The target is the putative deoxyribonuclease TATDN2.

Target sequence: MDVQKIVFRRQIQLALEMKKPLVIHCRDAEDDCLQILQEMVPRNYKIHCHCFTGDYSGAQRWMEAFPRLYIGLTPMVTYRQCVQTHNVARYLPLNKLLLETDAPYFLPKKIPKEEMALSHPGMAITVAERVAFFRQCSVQEVLQACRSNMRDMYGI

Starting binder: RRRRLLEVVDLSGFFNDDDADNDDDARAALSDFFSEDDDNVVFVIKVRRDKNGKLVSSLHVVAFVR

In silico complex, binder last:
Amino acid sequence: MDVQKIVFRRQIQLALEMKKPLVIHCRDAEDDCLQILQEMVPRNYKIHCHCFTGDYSGAQRWMEAFPRLYIGLTPMVTYRQCVQTHNVARYLPLNKLLLETDAPYFLPKKIPKEEMALSHPGMAITVAERVAFFRQCSVQEVLQACRSNMRDMYGI
Amino acid sequence: RRRRLLEVVDLSGFFNDDDADNDDDARAALSDFFSEDDDNVVFVIKVRRDKNGKLVSSLHVVAFVR
Repeated sequence: MDVQKIVFRRQIQLALEMKKPLVIHCRDAEDDCLQILQEMVPRNYKIHCHCFTGDYSGAQRWMEAFPRLYIGLTPMVTYRQCVQTHNVARYLPLNKLLLETDAPYFLPKKIPKEEMALSHPGMAITVAERVAFFRQCSVQEVLQACRSNMRDMYGI
Repeated sequence: RRRRLLEVVDLSGFFNDDDADNDDDARAALSDFFSEDDDNVVFVIKVRRDKNGKLVSSLHVVAFVR
């Protein structure tokens, strides 16, 4: 077991000891990340798969491993070329959906001056509209589901 | 009134080697940040690969101010 996987396992262990939900932002390491999480984390644990950029089969792998997991979709769903994100929006159960407006929302990152204009309520509505379009449902249904999921995941 | 304020503790420095004593330091830092009963705290782990393909992860603890 290499040292970097030991560090990841120690971080997971601390979260489990504190009994707090996990937010996972994974890039280029999904297979290793999911394998380690499945080895250590109880199946019914609350997890937010943050800034998800995979396809629907990838989302299914996460949801099958962790039934209480949420998939976070970013404004990429509004870009014409992001077909895989469109398919996730189309097929993901609404009770698994979280809408994200800024990718670095939960991490301490500097905000570039060009992005100092905060995400507007209009951007959140625009993301919800694209999801509703692909699902052929109302925007209100999408927003209500996301609000309910946020309350479950974050207690807000 | 539902606006969220974030407080973030970066614990990544406690996990940069195999030294388990650093884990106790991380626990001590967290005891001042939140209690076990707080339902507004989450652990954020960012996982990626470095230039050599090695898995790298960081830990941040985020609390939403009520």

All structures and outcomes here are computed predictions, untested by experiment.

## Variant 1

With valine 8 to tyrosine, valine 41 to glutamine and leucine 59 to tyrosine, we'd expect much weaker binding than with the starting binder, our initial reference. In the binder's first strand, Val8 has no steady contact, whereas Tyr8 lies against target Leu99, His120 and their neighbours. Gln41 keeps touching target Lys20, and Tyr59 adds target Leu14. However, the binder shifts, and its Phe15 and Asp19 let go of target Arg10. The new contacts apparently don't repay that disruption.

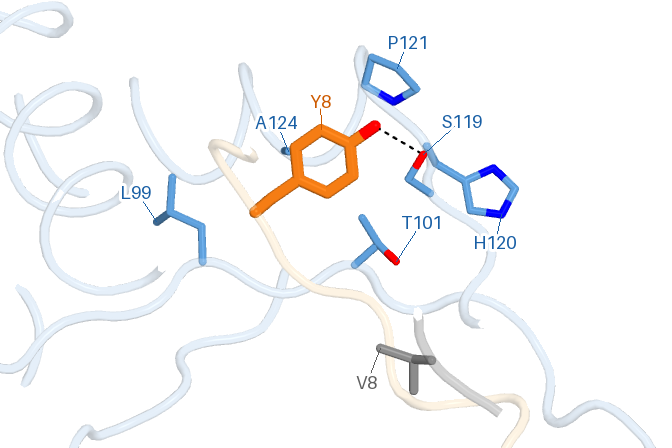
Valine 8 to tyrosine near target Leu99, Thr101 and His120, with the old binder laid onto the new pose, the old side chain gray, the new orange and target residues blue. Each close-up shows one of several predicted models, with close polar atoms joined by dashes; some don't hold up in repeat predictions, and the text doesn't count them.

## Variant 2

On this prediction, phenylalanine 34 to isoleucine, lysine 46 to aspartate and phenylalanine 64 to tryptophan would make binding about the same, so the reference stays. Binder Asp46 removes a like-charge encounter with target Lys109, hydrogen bonds to target His25 and forms a salt bridge with target Arg27. The smaller Ile34 keeps target Met18 but loses Lys20, while Trp64 inherits the contact with target Tyr154. Gains and losses may cancel.

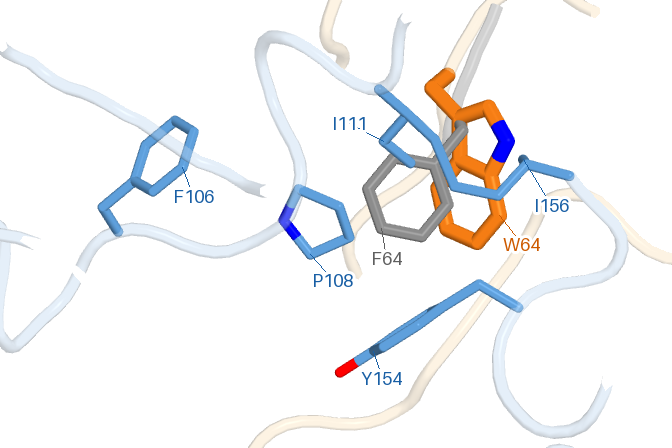
Phenylalanine 64 to tryptophan, with target Phe106, Tyr154 and Ile156.

## Variant 3

Replacing phenylalanine 15 with tyrosine, valine 42 with methionine and phenylalanine 43 with leucine seems to diminish predicted affinity. Binder positions 42 and 43 belong to the second strand, which pairs with a target strand through backbone hydrogen bonds. Phe43 also covers target Leu14, Ala15, Met18 and Lys20; leucine keeps only Ala15 and loses the backbone bond to Pro21. Met42 gives up target Pro21 and Val23, and Tyr15 trades target Leu14 for Val7. Thinner hydrophobic packing is a likely cost.

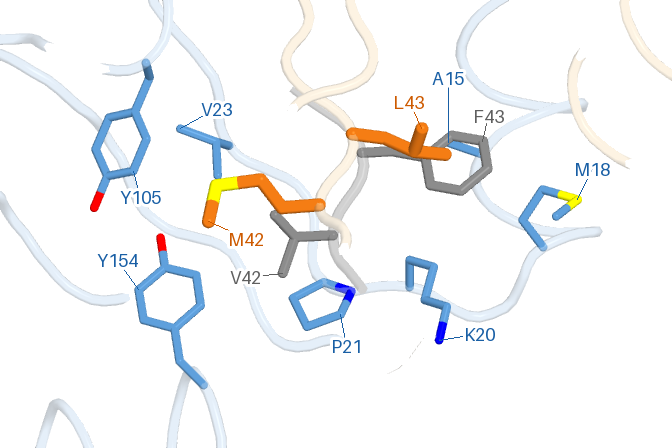
Phenylalanine 43 to leucine and valine 42 to methionine, with target Ala15, Met18, Pro21 and Val23.

## Variant 4

For aspartate 18 to alanine, glutamate 36 to proline, serine 58 to threonine and histidine 60 to arginine, we'd expect stronger binding, and this becomes the reference. Binder Asp18 has no steady partner, but alanine in this loop rests on target Ile6, a nonpolar surface better suited to a methyl group than a charge. Arg60 reaches target Pro112, where histidine only grazes Leu107. Pro36 preserves the backbone bond to target Lys20, and Thr58 remains marginal. No replacement can take sole credit.

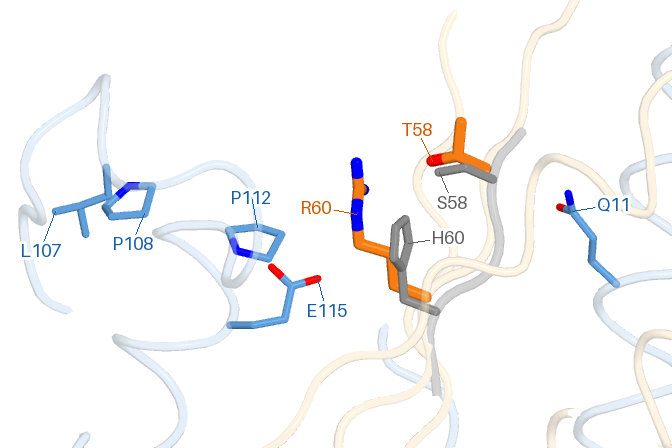
Histidine 60 to arginine and serine 58 to threonine, with target Gln11, Leu107 and Pro112.

## Variant 5

Leucine 11 to phenylalanine, lysine 54 to leucine and phenylalanine 64 to isoleucine would, as modelled, make binding weaker. Binder position 11 loses a faint contact with target Leu14, Leu54 settles against target Gln4, and Ile64 still meets target Tyr154. Losing the aromatic ring at 64 could matter, but the contacts don't clearly explain the drop.

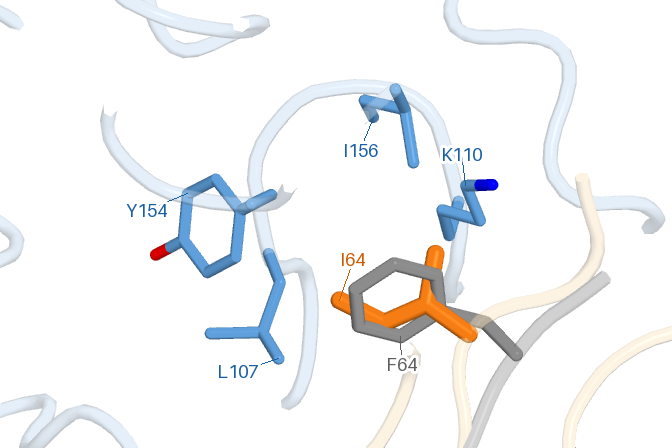
Phenylalanine 64 to isoleucine, with target Tyr154 and Ile156.

## Variant 6

Phenylalanine 14 to tyrosine, alanine 26 to serine and arginine 48 to proline seem to diminish predicted affinity sharply. The complex cannot be placed reliably, so only the old contacts are informative. Binder Phe14 bonds to target Arg10 through its backbone, while Ala26 and Arg48 hardly touch the target. Proline lacks a backbone NH and could distort the pairing strand, and serine favors a helix less than alanine does.

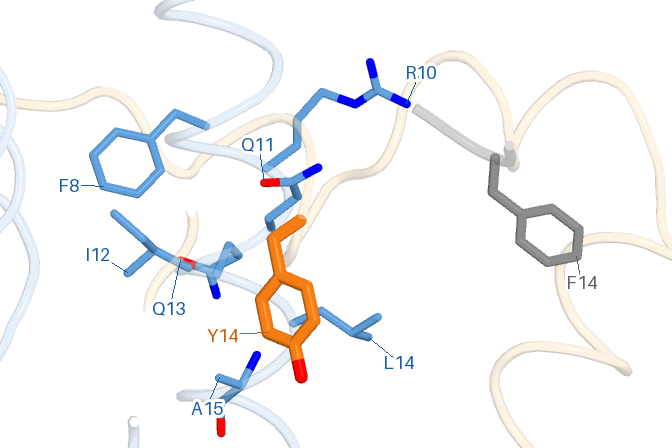
Phenylalanine 14 to tyrosine, laid onto the earlier pose, near target Arg10, Gln11 and Leu14.

## Variant 7

With alanine 26 to glycine, valine 44 to leucine, lysine 54 to asparagine and leucine 59 to valine, we'd expect far weaker binding. Binder Leu44 and Val59 keep target Val23 and Gln11 respectively, and Asn54 meets target Gln4. Elsewhere, binder Phe14 and Phe15 lose target Arg10, and Phe34 loses target Met18. Flexible glycine may loosen the binder's second helix, which lies between these positions.

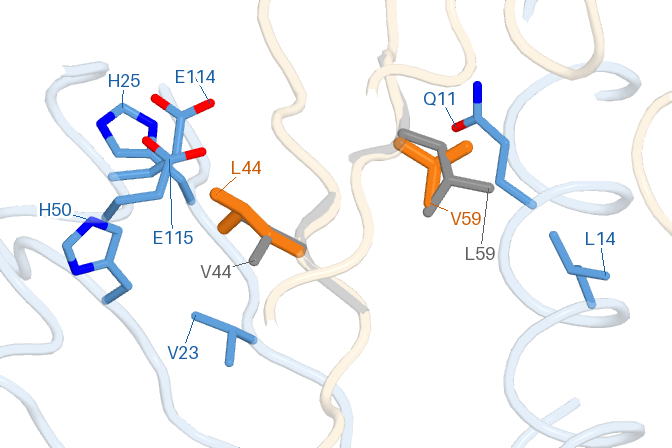
Valine 44 to leucine and leucine 59 to valine, with target Gln11, Leu14 and Val23.

## Variant 8

On this prediction, phenylalanine 15 to glutamate, phenylalanine 43 to methionine, isoleucine 45 to lysine and arginine 49 to glutamine would make binding much weaker. No dependable arrangement emerges. In the reference, binder Ile45 nestles among target Phe8, Gln11, Ile12 and Leu22, a mostly greasy site where lysine's charge is probably costly. The variant also removes the rings at 15 and 43, and the charge that pairs binder Arg49 with target Asp32.

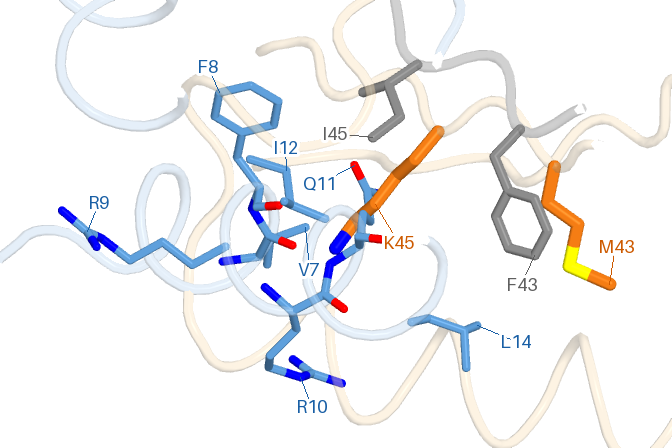
Phenylalanine 43 to methionine and isoleucine 45 to lysine, laid onto the earlier pose, near target Phe8, Ile12 and Leu14.

## Variant 9

Glycine 13 to proline, arginine 48 to phenylalanine and phenylalanine 64 to tryptophan seem to enhance predicted affinity, and all three carry into the new reference. In the binder's third strand, the larger Trp64 spans target Tyr154 and Ile156, where phenylalanine reaches only Tyr154. Pro13 makes no steady contact but may stiffen the binder, and Phe48 removes a positive charge near target Arg27. Tryptophan also appears in variant 2 without reaching Ile156 or giving a net gain, so any benefit may depend on context.

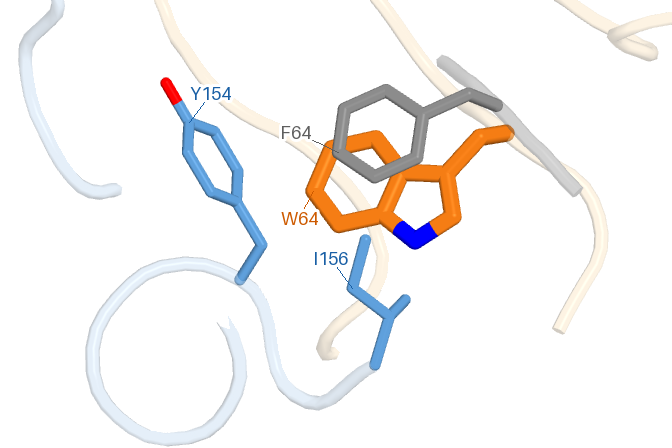
Phenylalanine 64 to tryptophan, with target Tyr154 and Ile156.

## Variant 10

For alanine 20 to valine, phenylalanine 34 to aspartate and lysine 46 to histidine, we'd expect binding well below the reference's. Binder His46 gains a hydrogen bond to target His25 and touches Pro108, while Val20 stays peripheral. Asp34, however, loses the ring's packing on target Met18 and Lys20, and the binder shifts. Since isoleucine is tolerated there in variant 2, this loop position probably needs hydrophobic bulk.

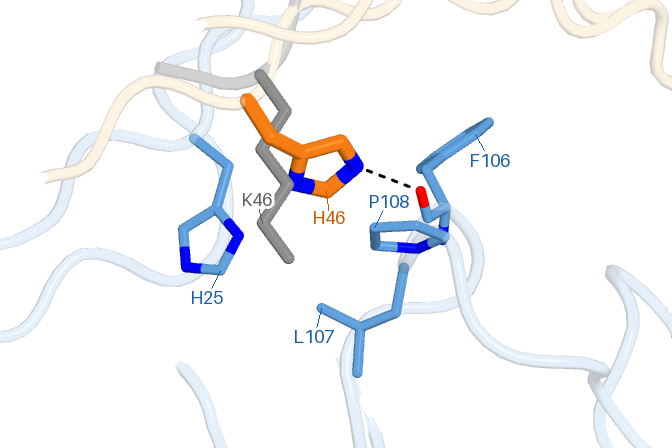
Lysine 46 to histidine, with target His25, Leu107 and Pro108.

## Variant 11

Alanine 18 to methionine, alanine 20 to asparagine and phenylalanine 48 to tyrosine would leave modelled binding essentially unchanged, and the reference stands. Binder Met18 covers the same target residues as alanine, Val3 and Ile6, so extra length seems to buy little. Asn20 and Tyr48, like their predecessors, only brush target Arg10 and Arg27 respectively.

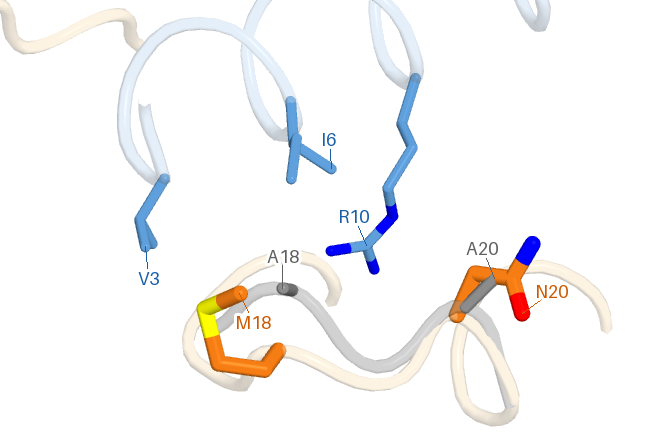
Alanine 18 to methionine and alanine 20 to asparagine, with target Val3, Ile6 and Arg10.

## Variant 12

Phenylalanine 15 to serine, arginine 49 to histidine and leucine 55 to tyrosine seem to cut predicted affinity severely. Binder Tyr55 spreads onto target Lys5, Phe8 and Ala29, and Ser15 hydrogen bonds to target Gln11. But serine no longer covers target Arg10, and the shorter, mostly neutral His49 drops the salt bridge to target Asp32. The binder moves and its Leu30 leaves target Leu14. These losses plausibly outweigh the added surface.

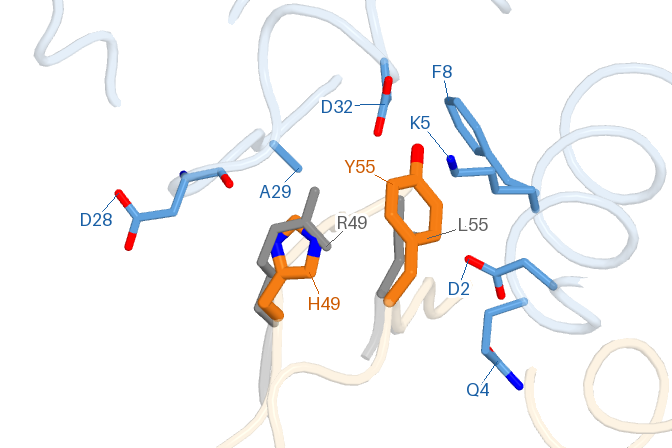
Leucine 55 to tyrosine and arginine 49 to histidine, with target Phe8, Asp28 and Asp32.

## Variant 13

With phenylalanine 14 to tyrosine, aspartate 23 to leucine and arginine 66 to histidine, we'd expect binding on par with the reference, which is retained. Binder Leu23 exchanges a salt bridge with target Arg10 for hydrophobic contact with target Leu14, perhaps an even trade. Tyr14 and Asp17 lose their backbone bonds to that arginine, and position 66 stays clear of the target. Tyr14 is tolerated here, pointing suspicion in variant 6 toward the other replacements.

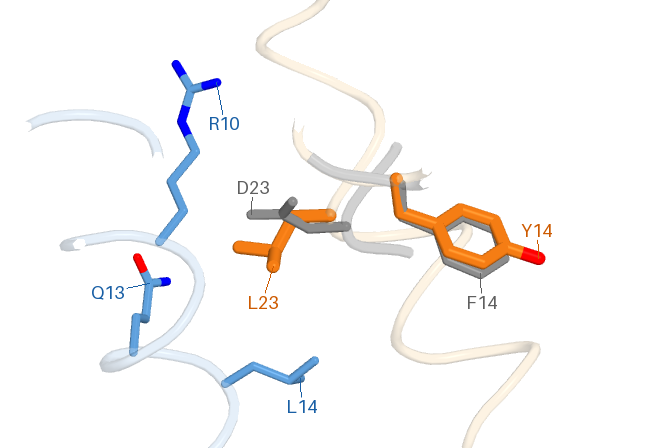
Aspartate 23 to leucine and phenylalanine 14 to tyrosine, with target Arg10, Gln13 and Leu14.

## Variant 14

On this prediction, arginine 3 to phenylalanine, arginine 4 to histidine, aspartate 17 to methionine and tryptophan 64 to phenylalanine would make binding weaker. Binder positions 3 and 4 have no steady contact before or after. Phe64 loses both target Tyr154 and Ile156, while Met17 and nearby Asp19 lose their backbone bonds to target Arg10. Either loss could contribute.

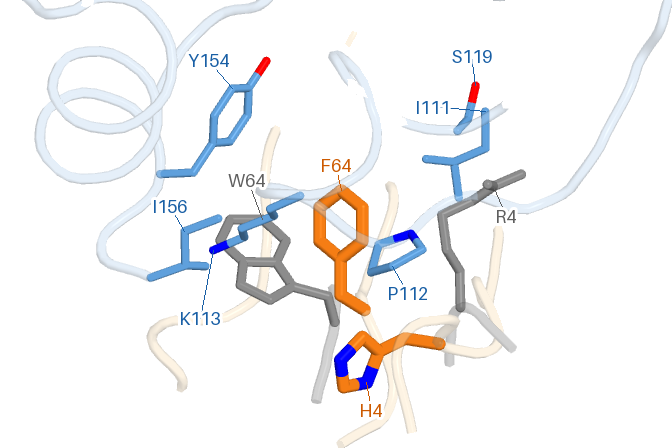
Tryptophan 64 to phenylalanine and arginine 4 to histidine, with target Pro112, Tyr154 and Ile156.

## Variant 15

Arginine 4 to lysine, phenylalanine 43 to tyrosine and leucine 59 to phenylalanine seem to lower predicted affinity. Binder Lys4 stays away from the target, and Phe59 keeps target Gln11. Tyr43 loses target Leu14 and, like leucine in variant 3, the backbone bond to target Pro21. Binder Phe34 also leaves target Met18. The added hydroxyl may fit poorly in this nonpolar cluster.

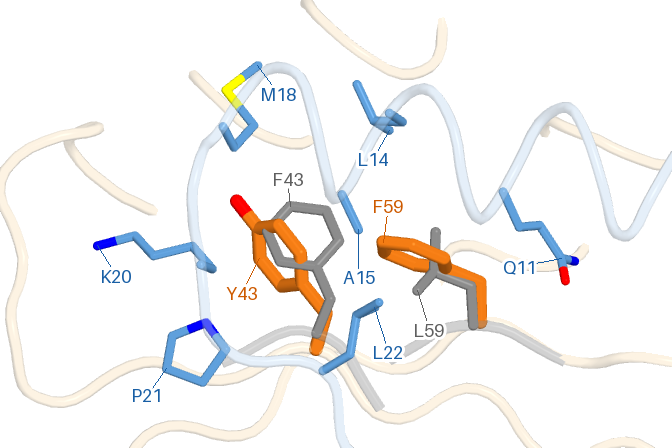
Phenylalanine 43 to tyrosine and leucine 59 to phenylalanine, with target Gln11, Leu14, Met18 and Pro21.

## Variant 16

For lysine 54 to glycine, valine 56 to alanine, tryptophan 64 to phenylalanine and arginine 66 to aspartate, we'd expect weaker binding than the reference's. Binder Phe64 keeps target Tyr154 but again misses Ile156, and Asp66 finds no steady partner. Gly54 and Ala56 only skim target Gln4, and binder Ser57 loses its backbone bond to target Gln11. Glycine and alanine are poor strand formers, so the third strand may loosen despite new hydrogen bonds to that Gln4.

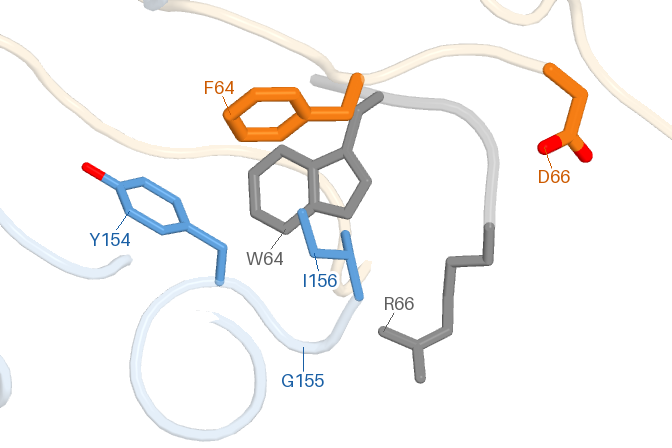
Tryptophan 64 to phenylalanine and arginine 66 to aspartate, with target Tyr154, Gly155 and Ile156.

## Variant 17

Phenylalanine 14 to glutamine, phenylalanine 15 to tyrosine, alanine 20 to aspartate and isoleucine 45 to asparagine would make computed binding far weaker. The binder's placement becomes uncertain. Its positions 14, 15 and 20 all border target Arg10 in the reference, while Ile45 fills the site by target Phe8, Ile12 and Leu22. As with lysine in variant 8, a polar residue at 45 is a likely culprit, though neither is tried alone.

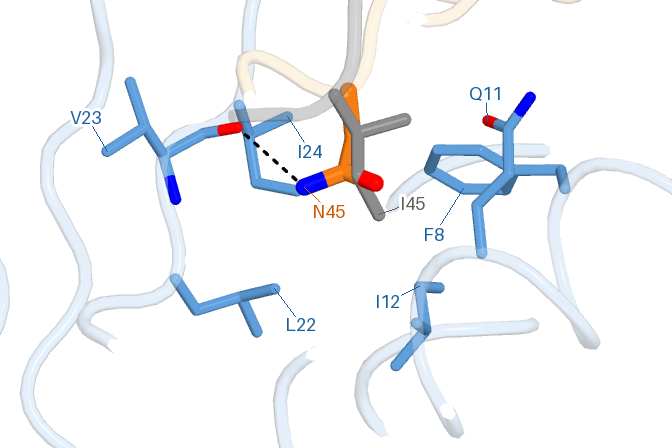
Isoleucine 45 to asparagine, with target Phe8, Ile12 and Leu22.

## What the target wants

The best design is variant 9, which includes the replacements from variant 4 and is predicted to bind far better than the starting binder.

Final binder: RRRRLLEVVDLSPFFNDADADNDDDARAALSDFFSPDDDNVVFVIKVFRDKNGKLVSTLRVVAWVR

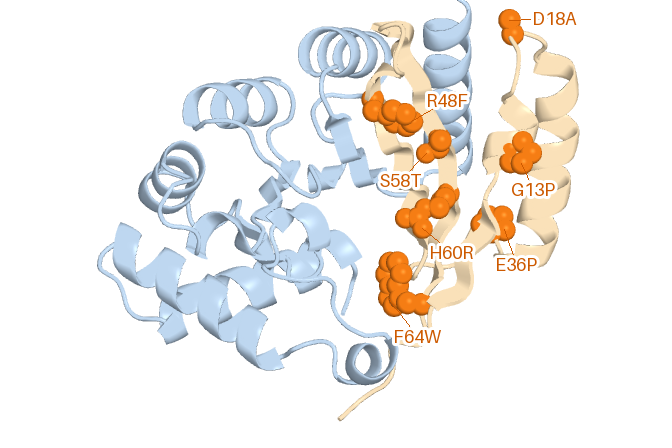
The final complex, with the target pale blue, the binder pale orange and side chains that differ from the start as orange spheres.

Replacements always come in groups, so single-position preferences are inferences. The predictions favor a binder strand whose Phe43, Ile45 and Val47 pair with the target backbone from Pro21 to Arg27. They favor phenylalanine at 43 against target Leu14 and Met18, a branched hydrophobe at 45 beside target Phe8 and Ile12, and arginine at 49 for target Asp32.

Around that strand, they favor binder Phe15 against target Arg10 and Gln11, Leu59 against target Gln11, a hydrophobe at 34 over target Met18, and tryptophan at 64 spanning target Tyr154 and Ile156. A nonpolar residue at binder position 18 suits target Val3 and Ile6, and alanine is enough.

The predictions discourage polar residues at binder positions 15, 34 and 45, proline at 48, glycine or serine at 26, and bulky additions that gain contacts while displacing the binder.